# Mutating a nanobody against a fungal short-chain dehydrogenase reductase

The target is a putative short-chain dehydrogenase reductase family protein from Sordariomycetes.

Target sequence: MKKLVGMDITGYAFVTGGGSGIGRACCVAFAKEGARGLVVADINLGNAQETAALAKSAAAHPDFRAEAIQVDVSVEESVKSAVAHAVQYLGRIDYAVHSAGIPGGTFDPIAEASFVDFKHLMDVNVHGTFLVTSHVSAAMTTQELKQASATDPARGATRGAIVNMSSVSSYMAVPKMVQYTTCKHAIVGITKTAGE

Starting nanobody, numbered sequentially along the chain: QVQLQESGGGLVQSGGSLRLSCAASRNISDFYEMGWYRQAPGNQRELVASIMSWGLALYVDSVKGRFTISRDIAENTVYLQMNSLNPEDTAVYYCKGDGYGRLREVDYWGKGTQVTVSS

In silico complex, binder last:
């Protein structure tokens, strides 16, 4: 029952924000669903290492390997280095999930809002999303095409797929079970949108 | 001020069982993830098991099948049931909470409880 519908998750995953929360859950889900390799990226290297260990414990693929790296998604050189390392370690990136972010929303009146805090929020959540998407897309455009489904060739072939969990961050106001279910559905969505 | 207090450690023979408790000073639903870590002498502190706020339990390979993490929201307590203990499980066990929302996004740690497994 837990196999994603009509899709084989046998490739290589790169997850930012993978050291905790929904990013950690996504990492473990990739491993459980048959991914061959995983790079867990997070600002907190220790947390990323924990997730890599959890993913190895859950892995279904006999050749599964995982590595943790530190990344500050608000810093372009950090993102460039992390993506390059992931490609070198994995050989390719088939699935990318950008889950790094800090909570938005403040209840402070606008007259009392901190512009410094606002800029930091934008740096992480908006600029970070751009940087990760841009550099992962660049790496993916040079990869050989991969069949999205071994059992349904009509799903086409792809160089990879990117999911930005910031479009899912609106679920932070909903029960946290929804966050985990959303991660599993995002994995399905990655394979269905492949072939662009 | 968030406080986490571990209890339930002690001396046990190989093959035995122990149940650790981590009592929190506030509602444990305020933590996105809570977990158990351990540190043997001379080693770094390492993750053992964690539980997400929605109930998903995660385990490292060395304890999978032997340890069970659980929680009781009404009692503000997280548990670690440890079965089939062996001397390699000897360590100080720490409770950790990862704050979220109304809490600061920082790690909260307990003081630890000693578990000693004799051969």
């Amino acid at each position: 029952m837990k196999k994603l519908v009509g899709m084989d998750i046998t490739g290589y995953a790169f997850v930012t924000g993978g050291g905790s929360g929904i990013g950690r859950a996504c990492c473990v889900a990739f491993a459980k669903e048959g991914a061959r390799g995983l790079v867990v990226a997070d600002i907190n290297l220790g947390n990323a290492q924990e997730t890599a260990a959890l993913a190895k414990s859950a892995a279904a693929h006999p050749d599964f390997r995982a590595e943790a790296i530190q990344v500050d998604v608000s810093v372009e050189e950090s993102v460039k280095s992390a993506v390059a390392h992931a490609v070198q370690y994995l050989g390719r990136i088939d699935y990318a999930v950008h889950s790094a972010g800090i909570p938005g929303g403040t209840f402070d009146p606008i007259a009392e809002a901190s512009f410094v805090d606002f800029k930091h929020l934008m740096d992480v959540n908006v600029h970070g999303t751009f940087l990760v998407t841009s550099h992962v897309s660049a790496a993916m455009t040079t990869q050989e095409l991969k069949q999205a489904s071994a059992t349904d060739p009509a799903r086409g072939a792809t160089r990879g797929a990117i999911v930005n969990m910031s479009s899912v961050s609106s679920y932070m106001a909903v029960p946290k079970m929804v966050q985990y279910t959303t991660c599993k559905h995002a994995i399905v969505g990655i394979t269905k949108t492949a072939g662009e | 001020q968030v406080q986490l207090q571990e209890s339930g450690g002690g001396l046990v023979q190989s093959g035995g069982s122990l149940r650790l408790s981590c009592a929190a000073s506030r509602n444990i639903s305020d933590f996105y993830e809570m977990g158990w870590y351990r540190q043997a002498p001379g080693n770094q502190r390492e993750l053992v098991a964690s539980i997400m706020s929605w109930g998903l339990a995660l385990y490292v390979d060395s304890v999978k099948g032997r340890f069970t993490i659980s929680r009781d929201i009404a009692e503000n307590t997280v548990y670690l049931q440890m079965n089939s203990l062996n001397p390699e499980d000897t360590a100080v066990y720490y409770c950790k909470g990862d704050g979220y929302g109304r809490l600061r996004e920082v790690d909260y740690w307990g003081k630890g409880t000693q578990v000693t497994v004799s051969s």

All structures and outcomes here were computed with a structural model, and although plausible, none has been verified by measurement.

Round 1. The nanobody's M52→I, in CDR2, lowered predicted affinity relative to the starting design. Methionine had rested against R24 in a target helix, and the variant could not be placed on the target with confidence. Isoleucine is also hydrophobic, but it branches near the backbone and may have lacked the reach and flexibility to lie along the arginine.

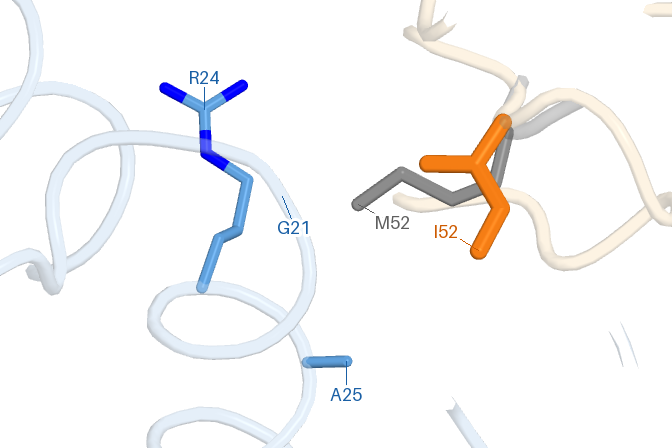
M52→I is overlaid on the earlier pose near G21, R24 and A25, with the old side chain gray, the new one orange and target residues blue. In every panel, a dashed line is a polar contact in that particular model; the text goes by what most predictions agree on, which may be fewer bonds.

Round 2. With W54→V and Y59→G together in CDR2, computed binding went down sharply. The tryptophan had touched the target's A25, K176, M177 and Y180, while Y59 had made a backbone hydrogen bond with target S57. No reliable pose emerged. Valine offers less surface and glycine can loosen a backbone, but the pairing left their effects inseparable.

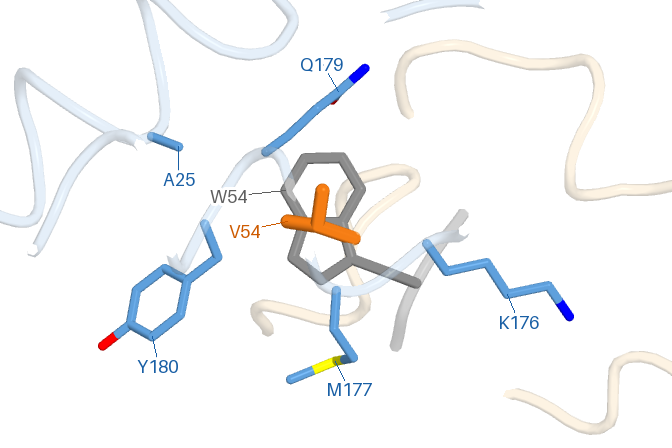
W54→V is shown with target residues A25, K176, M177, Q179 and Y180.

Round 3. L58→H, also in CDR2, was far inferior by the score. Leucine had nestled against the target's V28, L54 and R24, a largely nonpolar patch. The variant's position was uncertain, but a polar ring would probably suit this spot poorly, since burying its nitrogens without hydrogen-bond partners is costly.

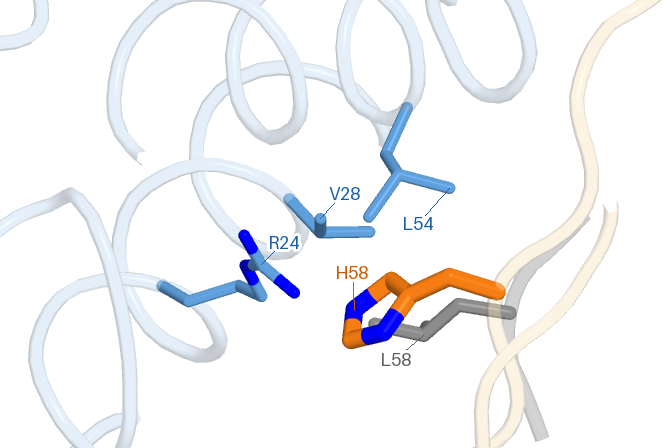
L58→H is superimposed on the earlier pose beside target R24, V28 and L54.

Round 4. Predicted affinity was lower for L58→F, though the drop was smaller than with histidine. Again the model found no dependable pose. Phenylalanine kept the hydrophobic character of leucine, so the result suggested that shape also mattered among target R24, V28 and L54, where a flat, rigid ring might fit badly.

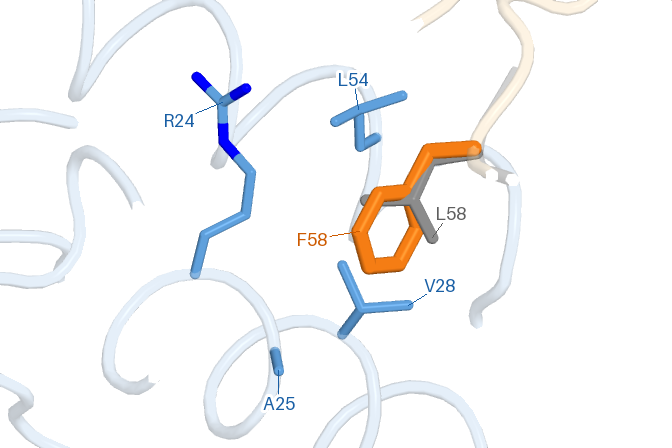
L58→F is shown with target R24, A25, V28 and L54.

Round 5. Computed binding went up when L56→Y in CDR2 was combined with L103→F in CDR3, and this variant became the current lead. L56 had lain against target Y180, whereas tyrosine touched A25 and hydrogen-bonded to K32. L103 had lacked a lasting contact, but phenylalanine reached the target's G104, A113, D117 and L121. The nanobody's Y32 meanwhile lost its packing with target Q179. Both new rings made plausible contributions, and neither could be credited alone.

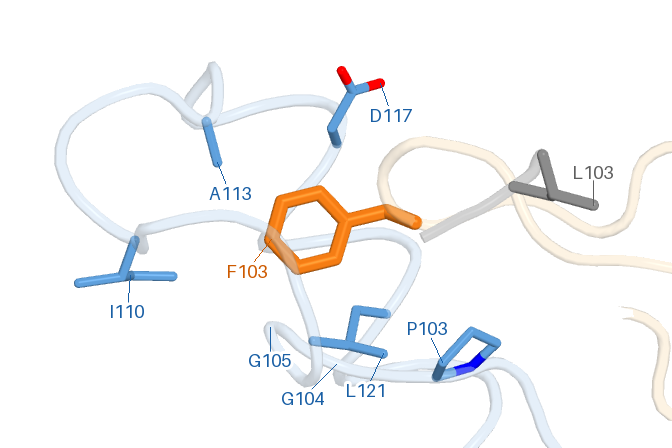
L103→F is shown with the old binder overlaid on the new pose, among target P103, G104, G105, I110, A113, D117 and L121.

Round 6. Y56→G gave much lower predicted affinity than the current lead and left the pose unresolved. Glycine has no side chain to cover target A25 or to hydrogen-bond with K32. It also allows more backbone motion, so lost contact, a floppier CDR2 or both could have been responsible.

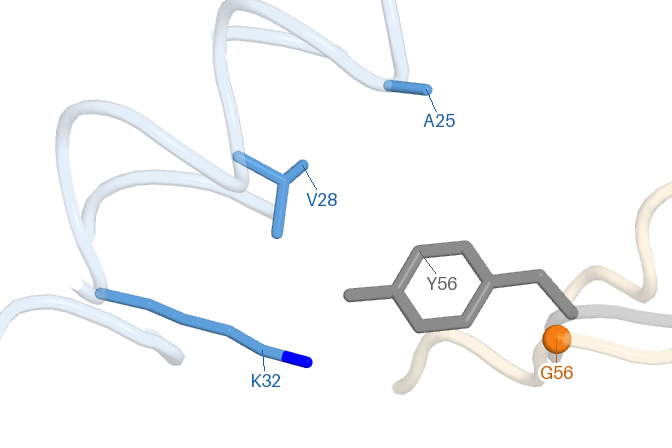
Y56→G is shown near target A25, V28 and K32.

Round 7. S29→W in CDR1 left computed binding essentially unchanged and was not kept. Neither serine nor tryptophan held a consistent contact with the target. A large hydrophobic side chain apparently added little where it had no surface to settle against.

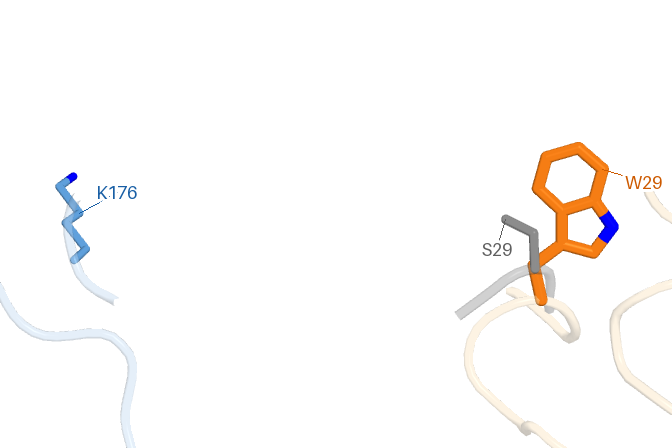
S29→W is shown with target K176.

Round 8. W54→E was about level with the current lead by the score and was set aside. In the lead, the tryptophan rested on target I22 and A25, while glutamate found no regular partner. Elsewhere, the nanobody's M52 gained contact with A25 and its Y59 regained a backbone hydrogen bond to S57, although its E33 lost one to G21. These adjustments may have offset the missing ring.

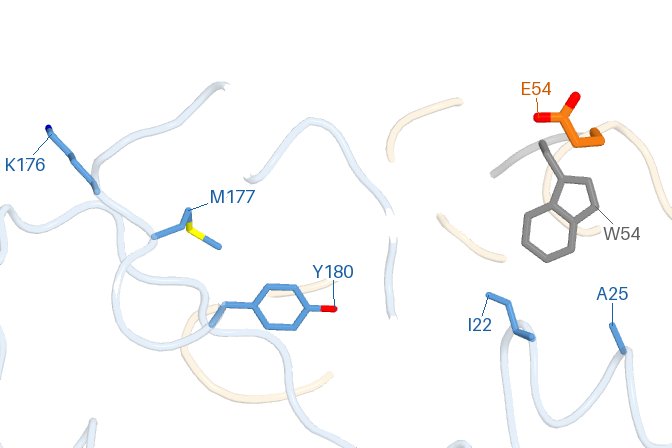
W54→E is shown with target I22, A25, K176, M177 and Y180.

Round 9. W54→F sent computed binding steeply down, and no trustworthy pose was obtained. Phenylalanine might have been expected to mimic tryptophan against target I22 and A25. Yet glutamate had been tolerated here, so neither lost size nor lost hydrophobic contact accounted for the result, which remained unexplained.

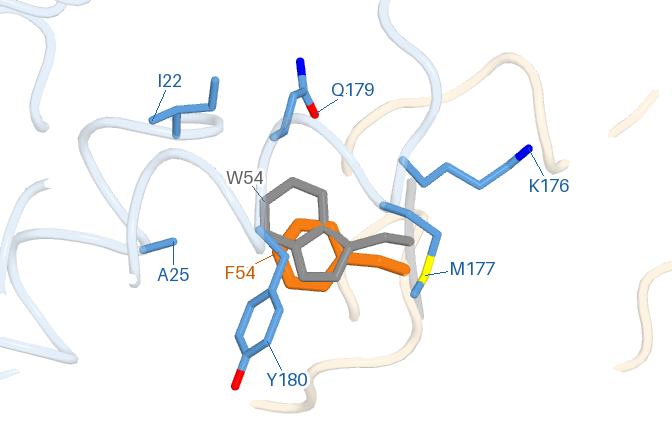
W54→F is shown with target I22, A25, K176, M177, Q179 and Y180.

Round 10. Predicted affinity was higher with D107→S in CDR3, which joined the current lead. Neither residue made sustained contact with the target, and the one gain was a distant contact between nanobody W54 and target Q179. Removing a negative charge might have altered the loop or its electrostatics, but the contacts offered no direct explanation.

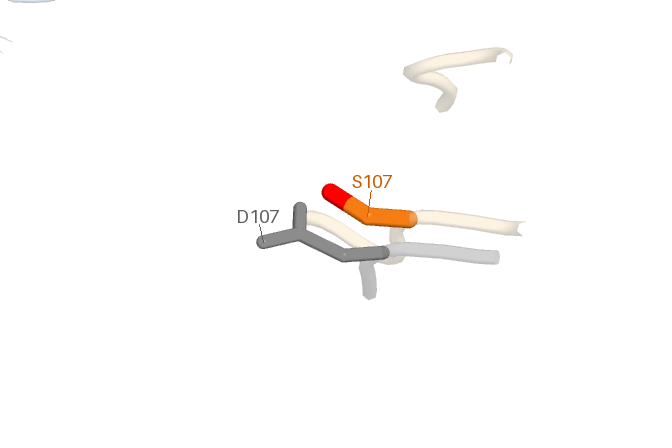
D107→S is shown with no target residue near enough to draw.

Round 11. The pair Y56→R in CDR2 and G101→E in CDR3 was greatly inferior by the score. Tyrosine's hydrogen bond to target K32 gave way to two positive charges in close proximity. The nanobody's G101 had grazed target P103, and glutamate made no persistent contact. A new contact between nanobody R104 and target H120 did not make up the difference. Repulsion from K32 was a likely factor, though the glutamate may also have disturbed CDR3.

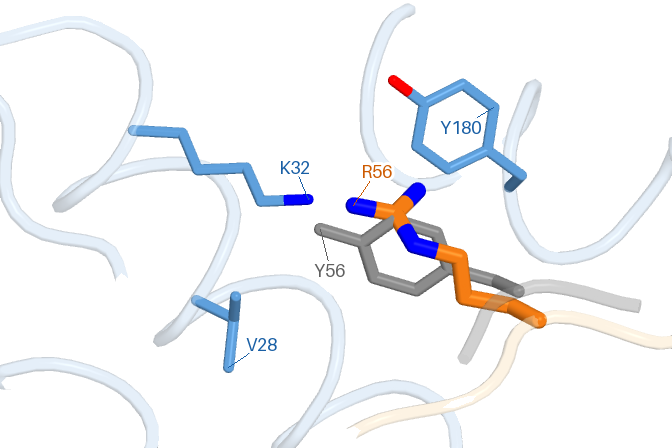
Y56→R is shown with target V28, K32 and Y180.

Round 12. Computed binding went down with E33→Q in CDR1 and R102→P in CDR3. Glutamine preserved the hydrogen bond to the backbone of target G21 and touched S20, but gave up the packing and salt bridge with R24. Proline lost arginine's salt bridge to target D108 and only brushed G104, G105 and T106. Nanobody S50 gained a hydrogen bond to R24, while W54 left target Y180. With two salt bridges gone at once, the decline could not be assigned to either mutation.

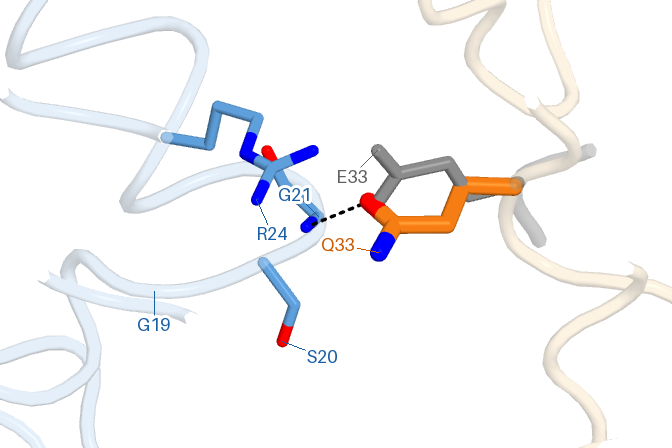
E33→Q is shown with target G19, S20, G21 and R24.

Round 13. E105→K in CDR3 made predicted affinity much higher, and the variant became the current lead. Lysine, like glutamate, only skimmed the target's S20, G101 and P103. Nanobody R102 gained a hydrogen bond to target T106, while W54 lost contact with Q179 and Y180. These modest shifts did not explain so large an effect. Together with round 10, it hinted that a less negative CDR3 suited this surface.

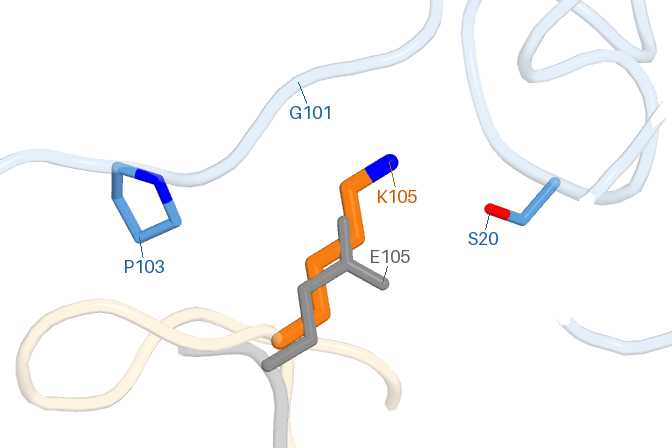
E105→K is shown with target S20, G101 and P103.

Round 14. M52→H was far inferior to the current lead by the score. Histidine retained methionine's contacts with target G21 and R24 and added a hydrogen bond to the G21 backbone. Nearby, nanobody W54 picked up target K176, Q179 and Y180, while Y56 lost A25. The extra contacts thus brought no net benefit. As with isoleucine, a stiffer side chain may have fitted less comfortably against the helix.

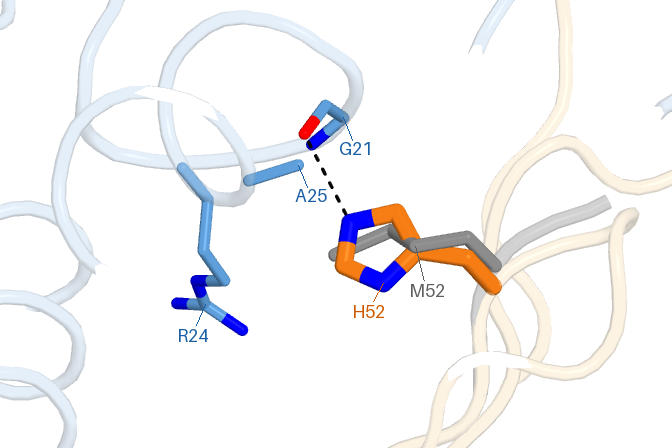
M52→H is shown with target G21, R24 and A25.

Round 15. A large fall in computed binding followed E33→N, and the model could not settle on a pose. Glutamate had both paired with target R24 and hydrogen-bonded to the G21 backbone. Asparagine is neutral and one carbon shorter, so it could not form the salt bridge and may also have fallen short of G21. This single mutation supported the importance of E33 more directly than round 12 had.

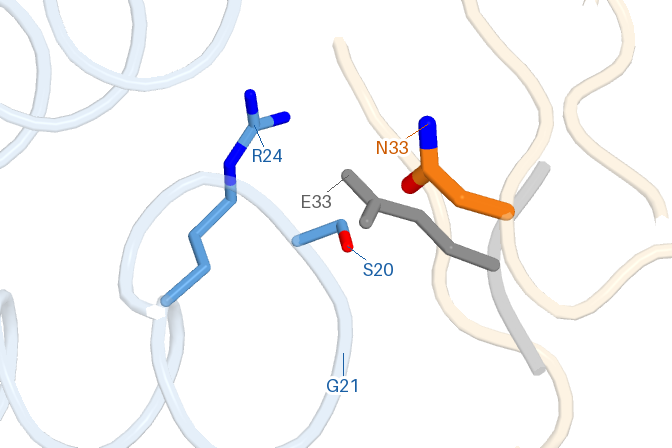
E33→N is shown with target S20, G21 and R24.

Round 16. Predicted affinity was lower after S50→L in CDR2. Serine had made only glancing contact with target R24, whereas leucine pressed against it. Nanobody Y32, E33 and K105 gained contacts with target S20, but packing was lost between E33 and R24, M52 and G21, and Y56 and A25. The larger side chain probably crowded the arginine and shifted its neighbors.

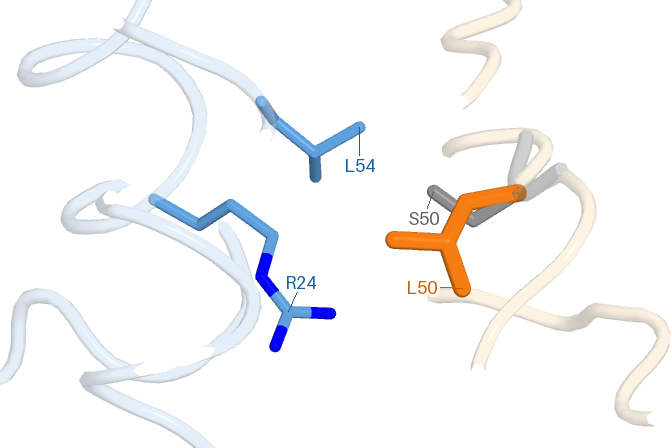
S50→L is shown with target R24 and L54.

Round 17. Y100→L in CDR3 made little difference to computed binding and was not adopted. Leucine lay against target P103 as tyrosine had, and nanobody W54 regained contact with Q179 and Y180. Nonpolar contact with the proline seemed sufficient, with no evident need for an aromatic ring or hydroxyl.

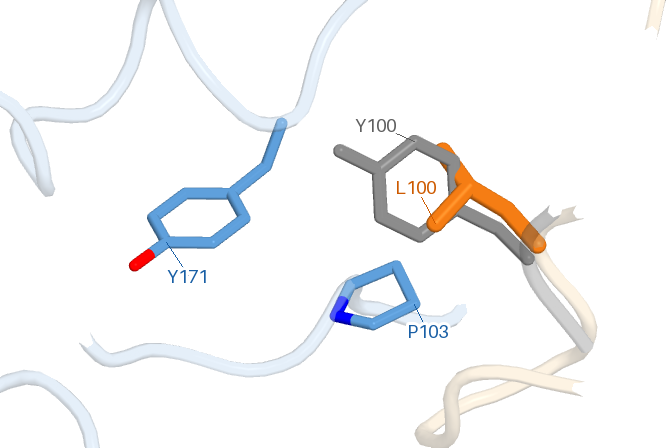
Y100→L is shown with target P103 and Y171.

Round 18. With Y56→I, predicted affinity stayed about the same, and tyrosine was retained. Isoleucine gave up both the contact with target A25 and the hydrogen bond to K32, and merely grazed M1. Around target S57, nanobody Y59 and D61 gained backbone hydrogen bonds, while other bonds from D61 and K64 disappeared. The bond to K32 therefore looked dispensable. Given the glycine result, a side chain of some bulk may have mattered more, perhaps by steadying CDR2.

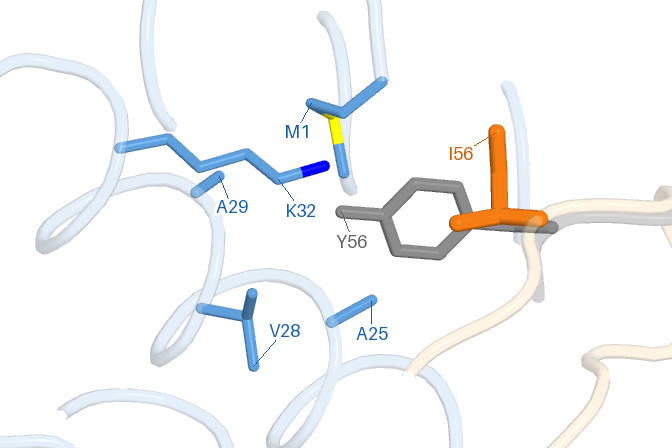
Y56→I is shown with target M1, A25, V28, A29 and K32.

The best design overall was the lead from round 13, carrying L56→Y, L103→F, E105→K and D107→S. Its predicted affinity was much higher than that of the starting nanobody, and its interface was modelled with confidence.

Final nanobody sequence: QVQLQESGGGLVQSGGSLRLSCAASRNISDFYEMGWYRQAPGNQRELVASIMSWGYALYVDSVKGRFTISRDIAENTVYLQMNSLNPEDTAVYYCKGDGYGRFRKVSYWGKGTQVTVSS

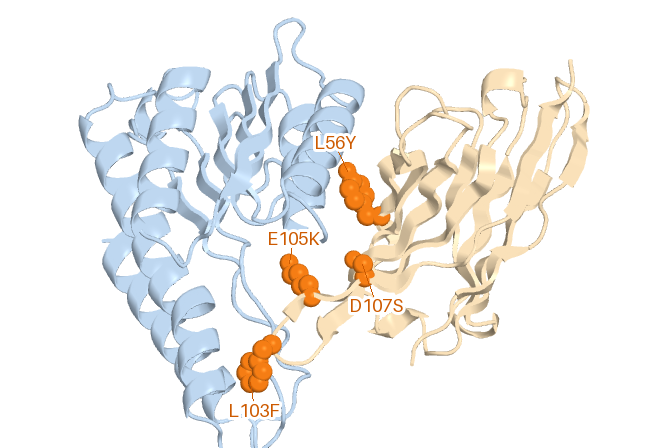
The final complex is shown with the target pale blue, the binder pale orange and the side chains that differ from the start as orange spheres.

The predictions favor a binder organized around the target's R24. They favor glutamate at nanobody position 33 to pair with that arginine and reach the G21 backbone, a flexible methionine at 52, and a small residue at 50. Leucine at 58 suits the patch formed by target R24, V28 and L54 better than either ring tested. Framework residues Y37, L47, D61 and K64 extend the modelled interface across target E50, L54 and S57, although their importance was not tested.

In CDR3, the predictions favor lysine at 105 and serine at 107 over acidic residues, with tyrosine or leucine at 100 against target P103. The nanobody's F103 covers target G104, G105, D117 and L121, and its R102 bonds to T106, though neither was varied alone. Position 56 accepts tyrosine or isoleucine, and position 54 accepts tryptophan or glutamate but not phenylalanine. The changes to avoid, according to the model, are removing the charge at 33, stiffening 52, enlarging 50, placing rings at 58, and putting glycine at 56 or, probably, a positive charge there beside the target's K32.